# Antibody variants against a helix-turn-helix protein

The target is a helix-turn-helix type 11 domain-containing protein from Enterobacteriaceae. The site considered here spans several helices and their neighbouring strands and loops.

Target sequence: MAPSPRSRSAERLVEIIIALHRNGSVNRRDLMQKFGITERTVYRDLQALSPIIEHDGKGRYQLLPTYQPCRCVHCPEANDKSSQG

Starting antibody Fv: VH: EVQLVQSGAEVKKPGASVKVSCKASGYSFKDFEIHWVRQAPGQGLEWIGGINAFNGEAKYRQKFQGRVTMTADTSTSTVYMELSSLRSEDTAVYYCARGFGYDSSGSSDYDSAVWGQGTLVTVSS VL: DVQVTQSPSSLSASVGDRVTITCRSSQSLVDSDGWNYLSWYLHKPGKAPQLLIYEASNRASGVPDRFSGSGSGTDFTLTISSLQPEDFATYYCMQDYNDPWTFGQGTKVEIK

Predicted structure:
Amino acid sequence: MAPSPRSRSAERLVEIIIALHRNGSVNRRDLMQKFGITERTVYRDLQALSPIIEHDGKGRYQLLPTYQPCRCVHCPEANDKSSQG
Amino acid sequence: EVQLVQSGAEVKKPGASVKVSCKASGYSFKDFEIHWVRQAPGQGLEWIGGINAFNGEAKYRQKFQGRVTMTADTSTSTVYMELSSLRSEDTAVYYCARGFGYDSSGSSDYDSAVWGQGTLVTVSS
Amino acid sequence: DVQVTQSPSSLSASVGDRVTITCRSSQSLVDSDGWNYLSWYLHKPGKAPQLLIYEASNRASGVPDRFSGSGSGTDFTLTISSLQPEDFATYYCMQDYNDPWTFGQGTKVEIK
Repeated sequence: MAPSPRSRSAERLVEIIIALHRNGSVNRRDLMQKFGITERTVYRDLQALSPIIEHDGKGRYQLLPTYQPCRCVHCPEANDKSSQG
Repeated sequence: EVQLVQSGAEVKKPGASVKVSCKASGYSFKDFEIHWVRQAPGQGLEWIGGINAFNGEAKYRQKFQGRVTMTADTSTSTVYMELSSLRSEDTAVYYCARGFGYDSSGSSDYDSAVWGQGTLVTVSS
Repeated sequence: DVQVTQSPSSLSASVGDRVTITCRSSQSLVDSDGWNYLSWYLHKPGKAPQLLIYEASNRASGVPDRFSGSGSGTDFTLTISSLQPEDFATYYCMQDYNDPWTFGQGTKVEIK
């Protein structure tokens, strides 16, 4: 059975979060090509992720520093392990 | 409240240029595109192009390529549309509108459309 | 470019009438999520266009519930269930699935 539109959207958001963790940033064009979606849909996805991402000012989107994978003992802003948000 | 306020009406001669301003307030200017649409007398709405307010990247409808330039000034939250080599068929009301965006504060409302009040540009000899 | 075509081009109606306007797109406006990139605008001379319906069927904030949108893919409908004096205007459908944005030619709703 085909997944519902909401299920497909949720799966796409998860894949974007994974890409943010692996690659550090994403841009709108690559997301459009990867998922076969419009630029407007990409903006809606990025807006759904807005609590954890920021625009770098050059067309890329990256995790806020608080949510970057940092496990060092002396990360002042994190003060803890990466599992904390 | 979210507002786009445009500059006043212009009267121009053929061959001149016009520069229309669109000042934004009430939202994070750098996070949204601003688009321009016009309506000539007796005609429908026609998209001209749009600009990313943060970095000034613009895209234009092909028929305007080479005659239109859009710029953004983040210090005044204002975008400008300049149309050169004016012809009588460029007589129209020009509107700016807030387009696609990403609200870095996380409070953007997709069902909000915001348009400027319009600027009449009249091109006559 | 994606073309959107409205029908009718104009109509005459009385206050209280039910009005139906259609919009047909030259290609599908629905994405893989089931979202339709079709909007309806109301436009009066001397005023900015006013968004009525976004994503085919969602009323914009502050728009009366007599306005409704329906349809998906290529065929869309705007319905005004009971026309009011302030509803005499020109109505446009608009697609923003792809650049350039394209508008229907407009439907002028006039007093009978």

All structures and outcomes here are computed, and none has been tested experimentally. Numbering is sequential along each chain. Antibody residues are marked heavy or light, and each design is made from, and compared with, the current lead.

## Heavy Phe54Met + Tyr110Ser

Is complex formation favoured or disfavoured by heavy Phe54Met + Tyr110Ser?

Prediction: Neither; it is about the same.

Aromatic rings in CDR-H2 and CDR-H3 give way to flexible methionine and small serine. Neither this design nor the starting antibody, which remains the lead, can be placed reliably on the target.

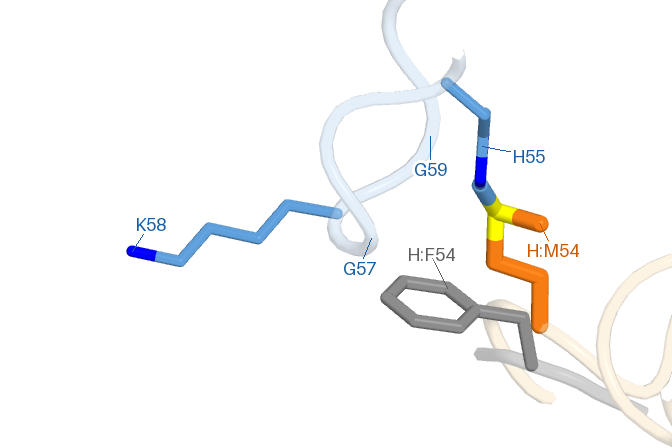
Heavy Phe54Met is overlaid near target His55 and Lys58, with the old side chain gray, the new one orange and target residues blue. These views use one predicted model apiece and draw its polar contacts as dashes; the text follows the consensus of the predictions, so the two can differ.

## Heavy Tyr110His + light Asp33Gly

Does the heavy Tyr110His + light Asp33Gly design bind better or worse than the current lead?

Prediction: Worse; binding drops.

CDR-H3 gets a smaller ring, and CDR-L1 trades a negative charge for flexibility. Without a dependable pose, contacts cannot explain the drop.

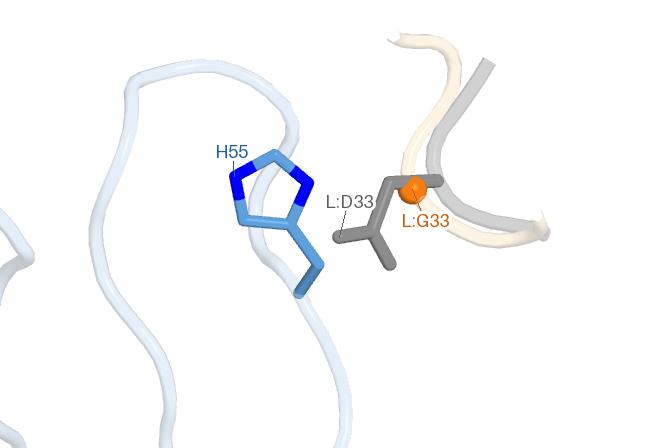
Light Asp33Gly is overlaid with target His55 in view.

## Heavy Glu33Gly + Tyr110Arg

Which direction does binding move with heavy Glu33Gly + Tyr110Arg?

Prediction: Downward.

Both mutations, in CDR-H1 and CDR-H3, make the antibody more positive. That may suit an arginine-rich target poorly, but the pose remains uncertain.

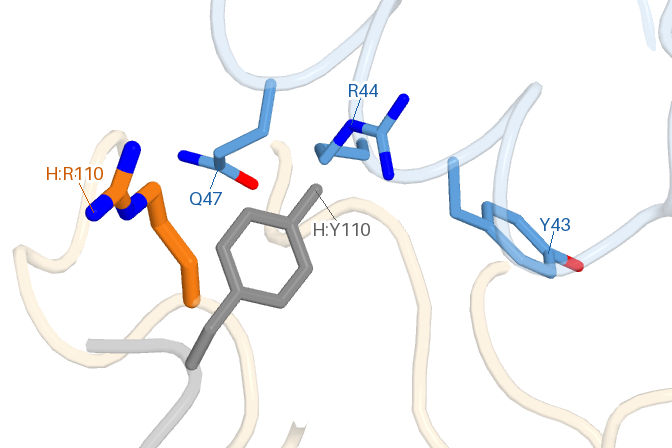
Heavy Tyr110Arg appears with target Tyr43, Arg44 and Gln47.

## Heavy Phe54Asn + Phe100Glu

Is heavy Phe54Asn + Phe100Glu bad news for binding?

Prediction: Yes, it is bad news.

Hydrophobic rings in CDR-H2 and CDR-H3 become an amide and an acid. Losing nonpolar surface could matter, though no reliable contacts support this.

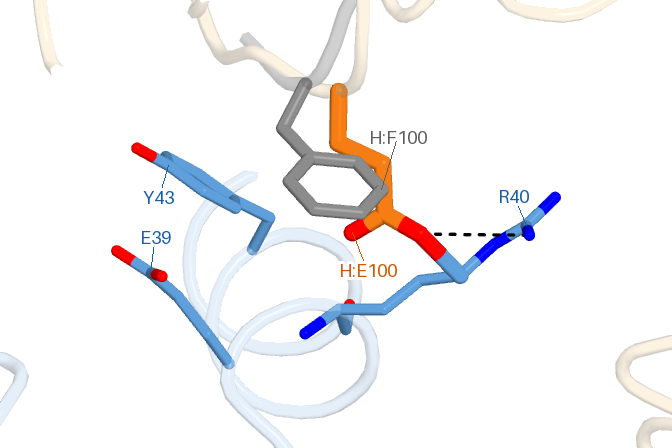
Heavy Phe100Glu appears with target Glu39, Arg40 and Tyr43.

## Heavy Phe54Thr + Lys59Leu

How does heavy Phe54Thr + Lys59Leu change affinity?

Prediction: It probably leaves it about unchanged.

CDR-H2 loses a ring and a positive charge, and the pose stays unresolved. The starting antibody is still the lead.

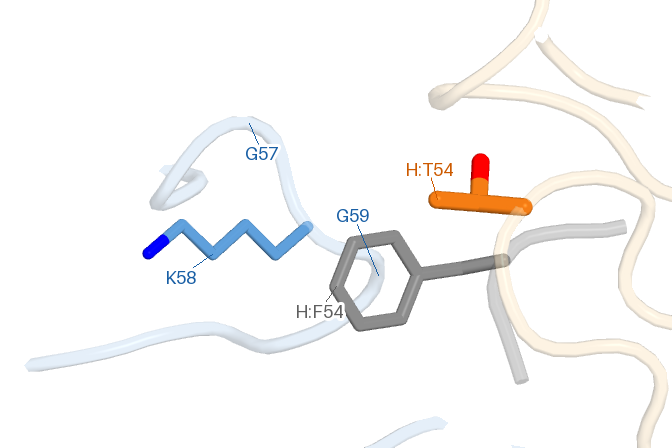
Heavy Phe54Thr is overlaid near target Gly57, Lys58 and Gly59.

## Heavy Lys30Thr + light Tyr37Leu

Is complex formation favoured or disfavoured by heavy Lys30Thr + light Tyr37Leu?

Prediction: Favoured; this becomes the current lead.

A credible pose emerges. Light Leu37 in CDR-L1 rests against target Thr38 and Arg40, while heavy Thr30 in CDR-H1 grazes target His55. Leucine's smaller size or the loss of lysine's charge may help; their effects cannot be separated.

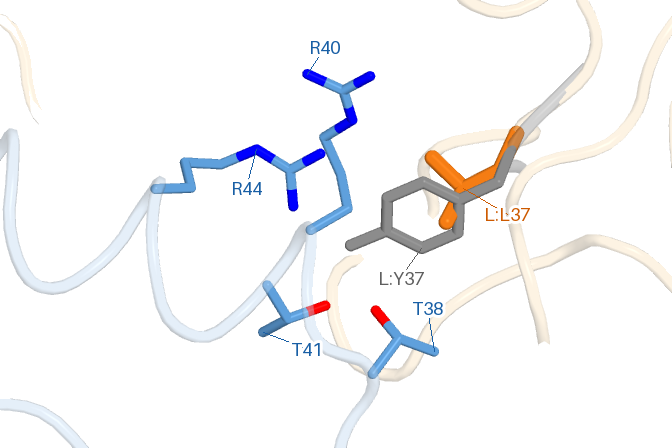
Light Tyr37Leu appears with target Thr38, Arg40, Thr41 and Arg44.

## Heavy Phe100Pro + Tyr102Asp

If I order heavy Phe100Pro + Tyr102Asp, should I expect better or worse binding?

Prediction: Much worse.

In the lead's CDR-H3, heavy Phe100 lies against target Glu39, Arg40 and Tyr43, and heavy Tyr102 covers target Leu46, Gln47, Ser50, Ile53 and Tyr61. The new design has no reliable pose. Proline and aspartate probably cannot replace that broad aromatic packing.

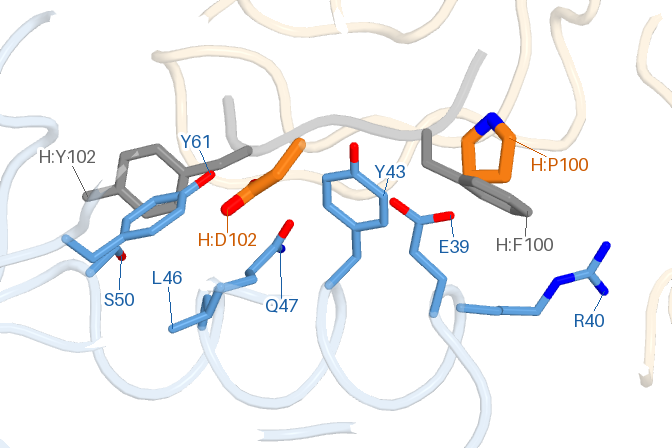
Heavy Phe100Pro + Tyr102Asp appears with target Arg40, Tyr43, Leu46 and Tyr61.

## Heavy Tyr110Lys + light Asp31Ile

Which way does binding move with heavy Tyr110Lys + light Asp31Ile?

Prediction: Sharply downward.

In the lead, heavy Tyr110 packs against and hydrogen-bonds to target Arg40. Light Asp31 in CDR-L1 hydrogen-bonds to target Thr41 and forms a salt bridge with target Arg44. Isoleucine's side chain can do neither, and lysine may repel the arginines; either could explain why the pose becomes uncertain.

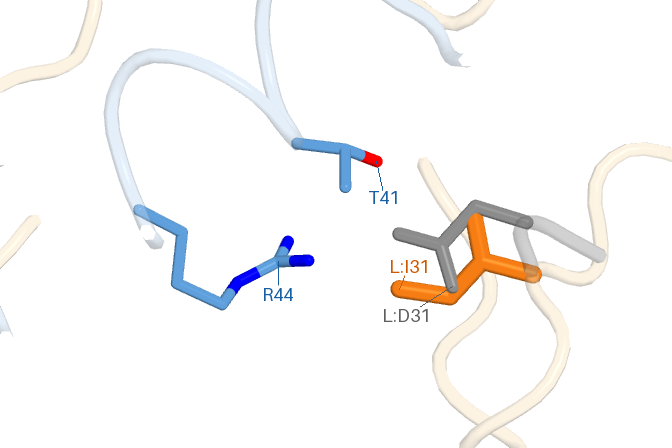
Light Asp31Ile is overlaid near target Thr41 and Arg44.

## Heavy Phe54His + Asp111Tyr

May I ask whether heavy Phe54His + Asp111Tyr is bad news for binding?

Prediction: No, it is very good news, and this becomes the current lead.

Heavy position 54 shifts its packing from target His55 and Gly59 to Lys58 and Gly59. In CDR-H3, heavy position 111 exchanges a salt bridge with target Arg40 for packing against it, plausibly because an aromatic ring suits arginine's flat end.

Elsewhere, light Asp96 loses its salt bridge to target Arg40, light Tyr97 leaves target Thr38, and light Asp99 no longer sits near the like-charged target Glu39. Neither mutation can claim the large gain alone.

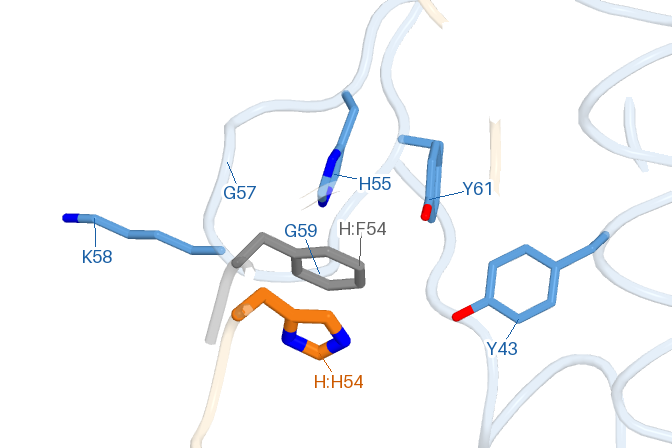
Heavy Phe54His appears with target His55, Lys58 and Gly59.

## Heavy Asp31His + Tyr102Val

How does heavy Asp31His + Tyr102Val change affinity?

Prediction: It probably lowers it.

Heavy position 31 in CDR-H1 still touches target His55 but loses its hydrogen bond. Heavy Val102 keeps target Leu46, Gln47 and Tyr61 while giving up Tyr43, Ser50, Ile53 and His55, suggesting that valine is too short. Light Asp99 also returns near target Glu39.

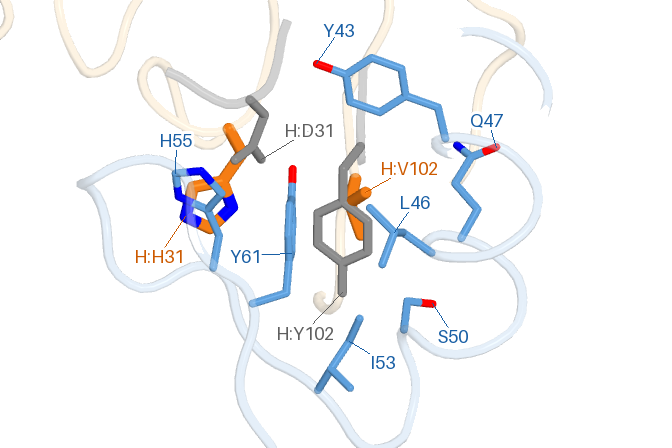
Heavy Asp31His + Tyr102Val appears with target Leu46, Ile53, His55 and Tyr61.

## Heavy Phe100Ser + Tyr111Met

Is complex formation favoured or disfavoured by heavy Phe100Ser + Tyr111Met?

Prediction: Strongly disfavoured.

Heavy Ser100 retains target Tyr43 but loses Glu39 and Arg40. Heavy Met111 still meets target Arg40, and light Asp96 regains its salt bridge there. These contacts apparently cannot make up for losing the rings.

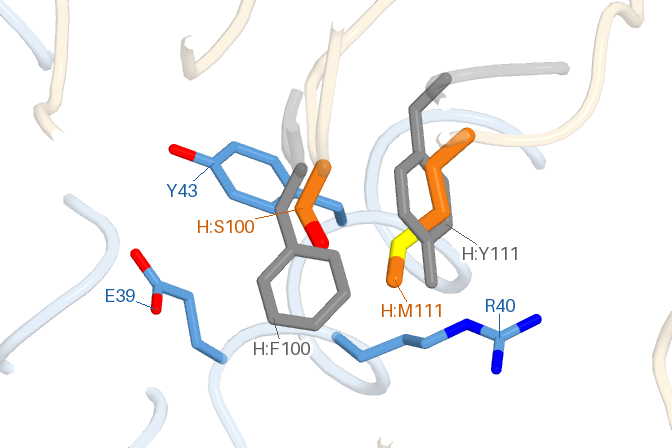
Heavy Phe100Ser + Tyr111Met appears with target Glu39, Arg40 and Tyr43.

## Heavy Thr30Ile + Gly101Lys

Does heavy Thr30Ile + Gly101Lys bind better or worse than the current lead?

Prediction: Far worse; binding drops steeply.

In the lead, heavy Thr30 rests on target Gly57, and heavy Gly101, between two CDR-H3 rings, brushes target Tyr43 and Gln47. The design cannot be placed reliably. Lysine may crowd the target helix or distort the loop, though isoleucine could contribute.

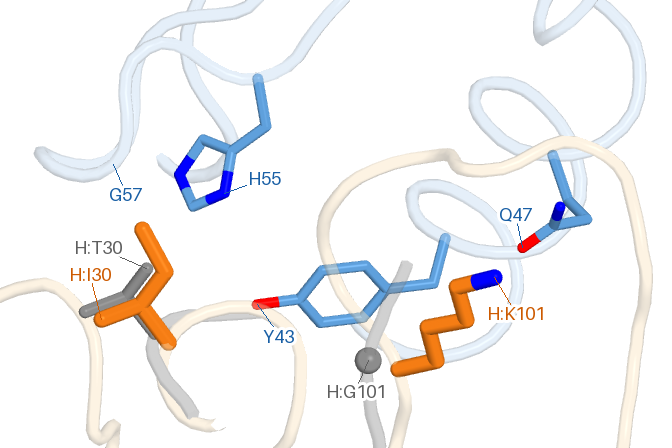
Heavy Thr30Ile + Gly101Lys is overlaid near target Tyr43, Gln47 and Gly57.

## Heavy Glu33His + light Asp31Ile

Which direction does binding move with heavy Glu33His + light Asp31Ile?

Prediction: Far downward.

Replacing heavy Glu33 removes a possible repulsion from target Glu39, but replacing light Asp31 removes its salt bridge to target Arg44. No trustworthy pose remains. The bridge may matter more, or histidine may itself fit poorly.

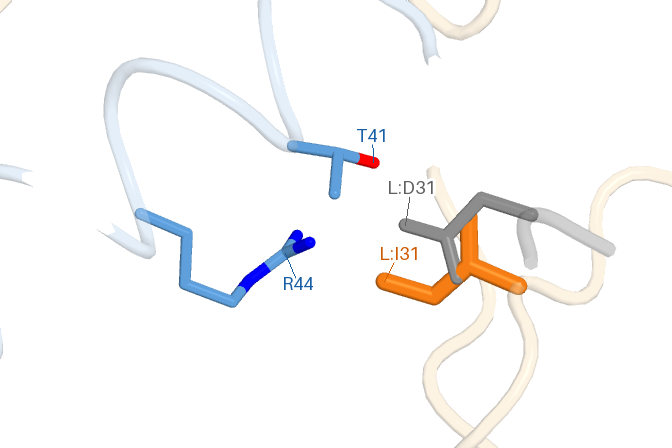
Light Asp31Ile is overlaid beside target Thr41 and Arg44.

## Heavy Gly101Ile + light Ser32Phe

Is heavy Gly101Ile + light Ser32Phe bad news for binding?

Prediction: Yes, very bad news.

In the lead, light Ser32 in CDR-L1 skims target Pro5, Arg8 and Ile37, as heavy Gly101 does target Tyr43 and Gln47. Enlarging both leaves the pose unresolved, so faint contact need not mean spare room.

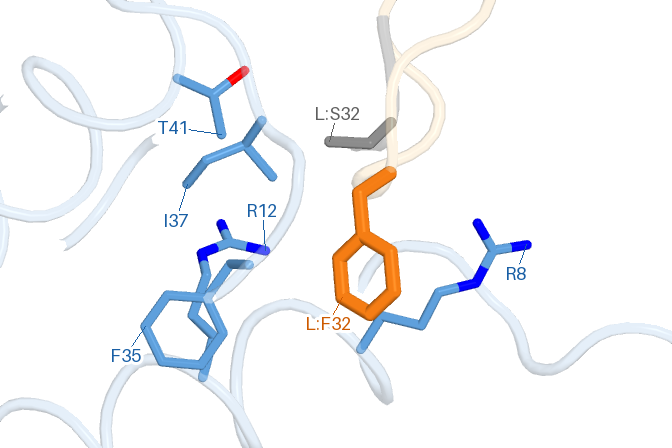
Light Ser32Phe appears with target Arg8, Arg12, Phe35 and Ile37.

## Heavy Asn55Asp + light Ser32Ile

How does heavy Asn55Asp + light Ser32Ile change affinity?

Prediction: It probably raises it, and this becomes the current lead.

Where serine makes only glancing contact, light Ile32 packs against target Arg8 and Ile37, with a backbone hydrogen bond to that arginine. In CDR-H2, heavy Asn55 has no consistent partner, whereas aspartate just reaches target Arg28 and Arg29. Both nonpolar packing and charge attraction may contribute.

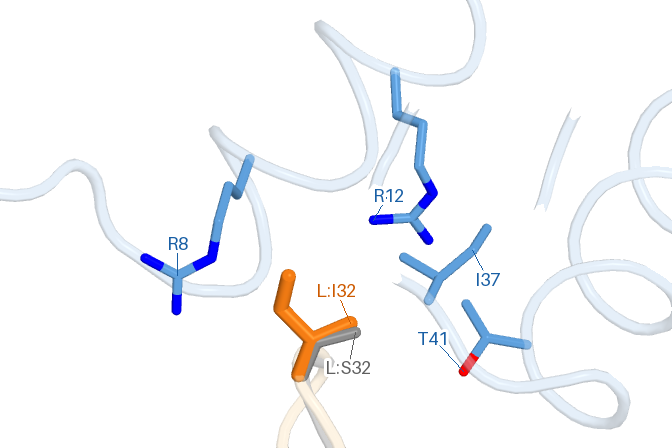
Light Ser32Ile appears with target Arg8, Arg12, Ile37 and Thr41.

## Heavy Gly101Val + light Asp31Trp

Is complex formation favoured or disfavoured by heavy Gly101Val + light Asp31Trp?

Prediction: Strongly disfavoured.

Tryptophan removes the carboxylate that links light Asp31 to target Thr41 and Arg44, while valine adds branching where glycine brushes target Tyr43 and Gln47. Either could account for the loss of a clear pose.

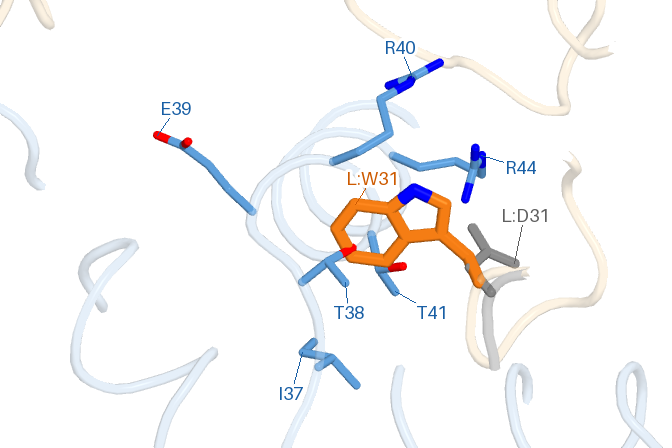
Light Asp31Trp is overlaid near target Arg40, Thr41 and Arg44.

## Heavy Gly101Tyr + Tyr111Asn

If I order heavy Gly101Tyr + Tyr111Asn, should I expect better or worse binding?

Prediction: Much worse.

One mutation adds a ring beside target Tyr43 and Gln47, and the other removes a ring from target Arg40. The pose becomes unreliable, perhaps through both crowding and lost packing.

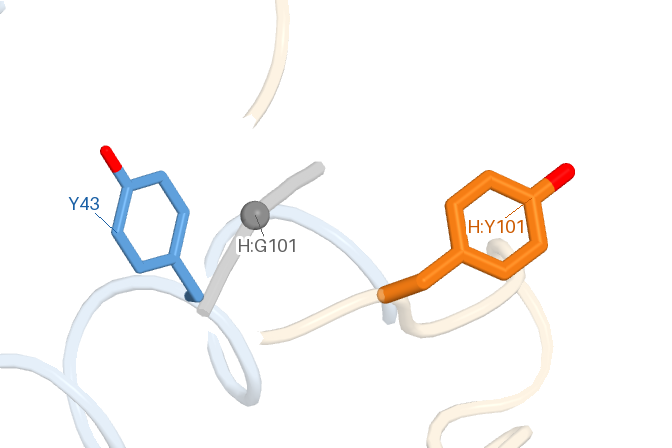
Heavy Gly101Tyr is overlaid near target Tyr43.

## What the predictions favour

The best design overall carries heavy Lys30Thr + Phe54His + Asn55Asp + Asp111Tyr and light Ser32Ile + Tyr37Leu. It is predicted to bind far better than the start, with moderate confidence in its interface.

Final sequence: VH: EVQLVQSGAEVKKPGASVKVSCKASGYSFTDFEIHWVRQAPGQGLEWIGGINAHDGEAKYRQKFQGRVTMTADTSTSTVYMELSSLRSEDTAVYYCARGFGYDSSGSSDYYSAVWGQGTLVTVSS VL: DVQVTQSPSSLSASVGDRVTITCRSSQSLVDIDGWNLLSWYLHKPGKAPQLLIYEASNRASGVPDRFSGSGSGTDFTLTISSLQPEDFATYYCMQDYNDPWTFGQGTKVEIK

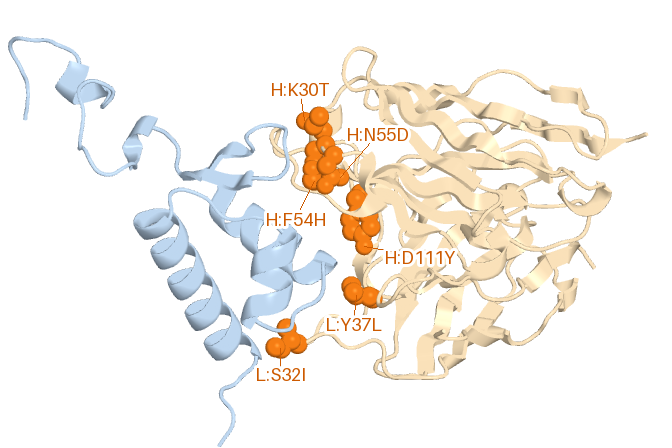
The final complex shows the target in pale blue, the antibody in pale orange and side chains that differ from the start as orange spheres.

Because mutations come in pairs, preferences at single positions are inferences. The predictions favour an aromatic CDR-H3: heavy Phe100 and Tyr111 against target Arg40, and heavy Tyr102 across the patch around target Leu46 and Tyr61, hydrogen-bonding to the backbone of target Ile53.

Around this core, they favour acids facing the target's arginines. Light Asp31 pairs with target Arg44, light Asp33 with target Arg12, light Glu55 with target Arg40 and Arg44, and heavy Glu57 with target Arg28 and Arg29. Medium-sized aliphatic side chains suit light positions 32 and 37, while heavy position 54 appears more tolerant.

The predictions argue against stripping the core rings, replacing light Asp31, putting lysine or arginine at heavy position 110, or enlarging heavy Gly101, where every design with a side chain fares far worse.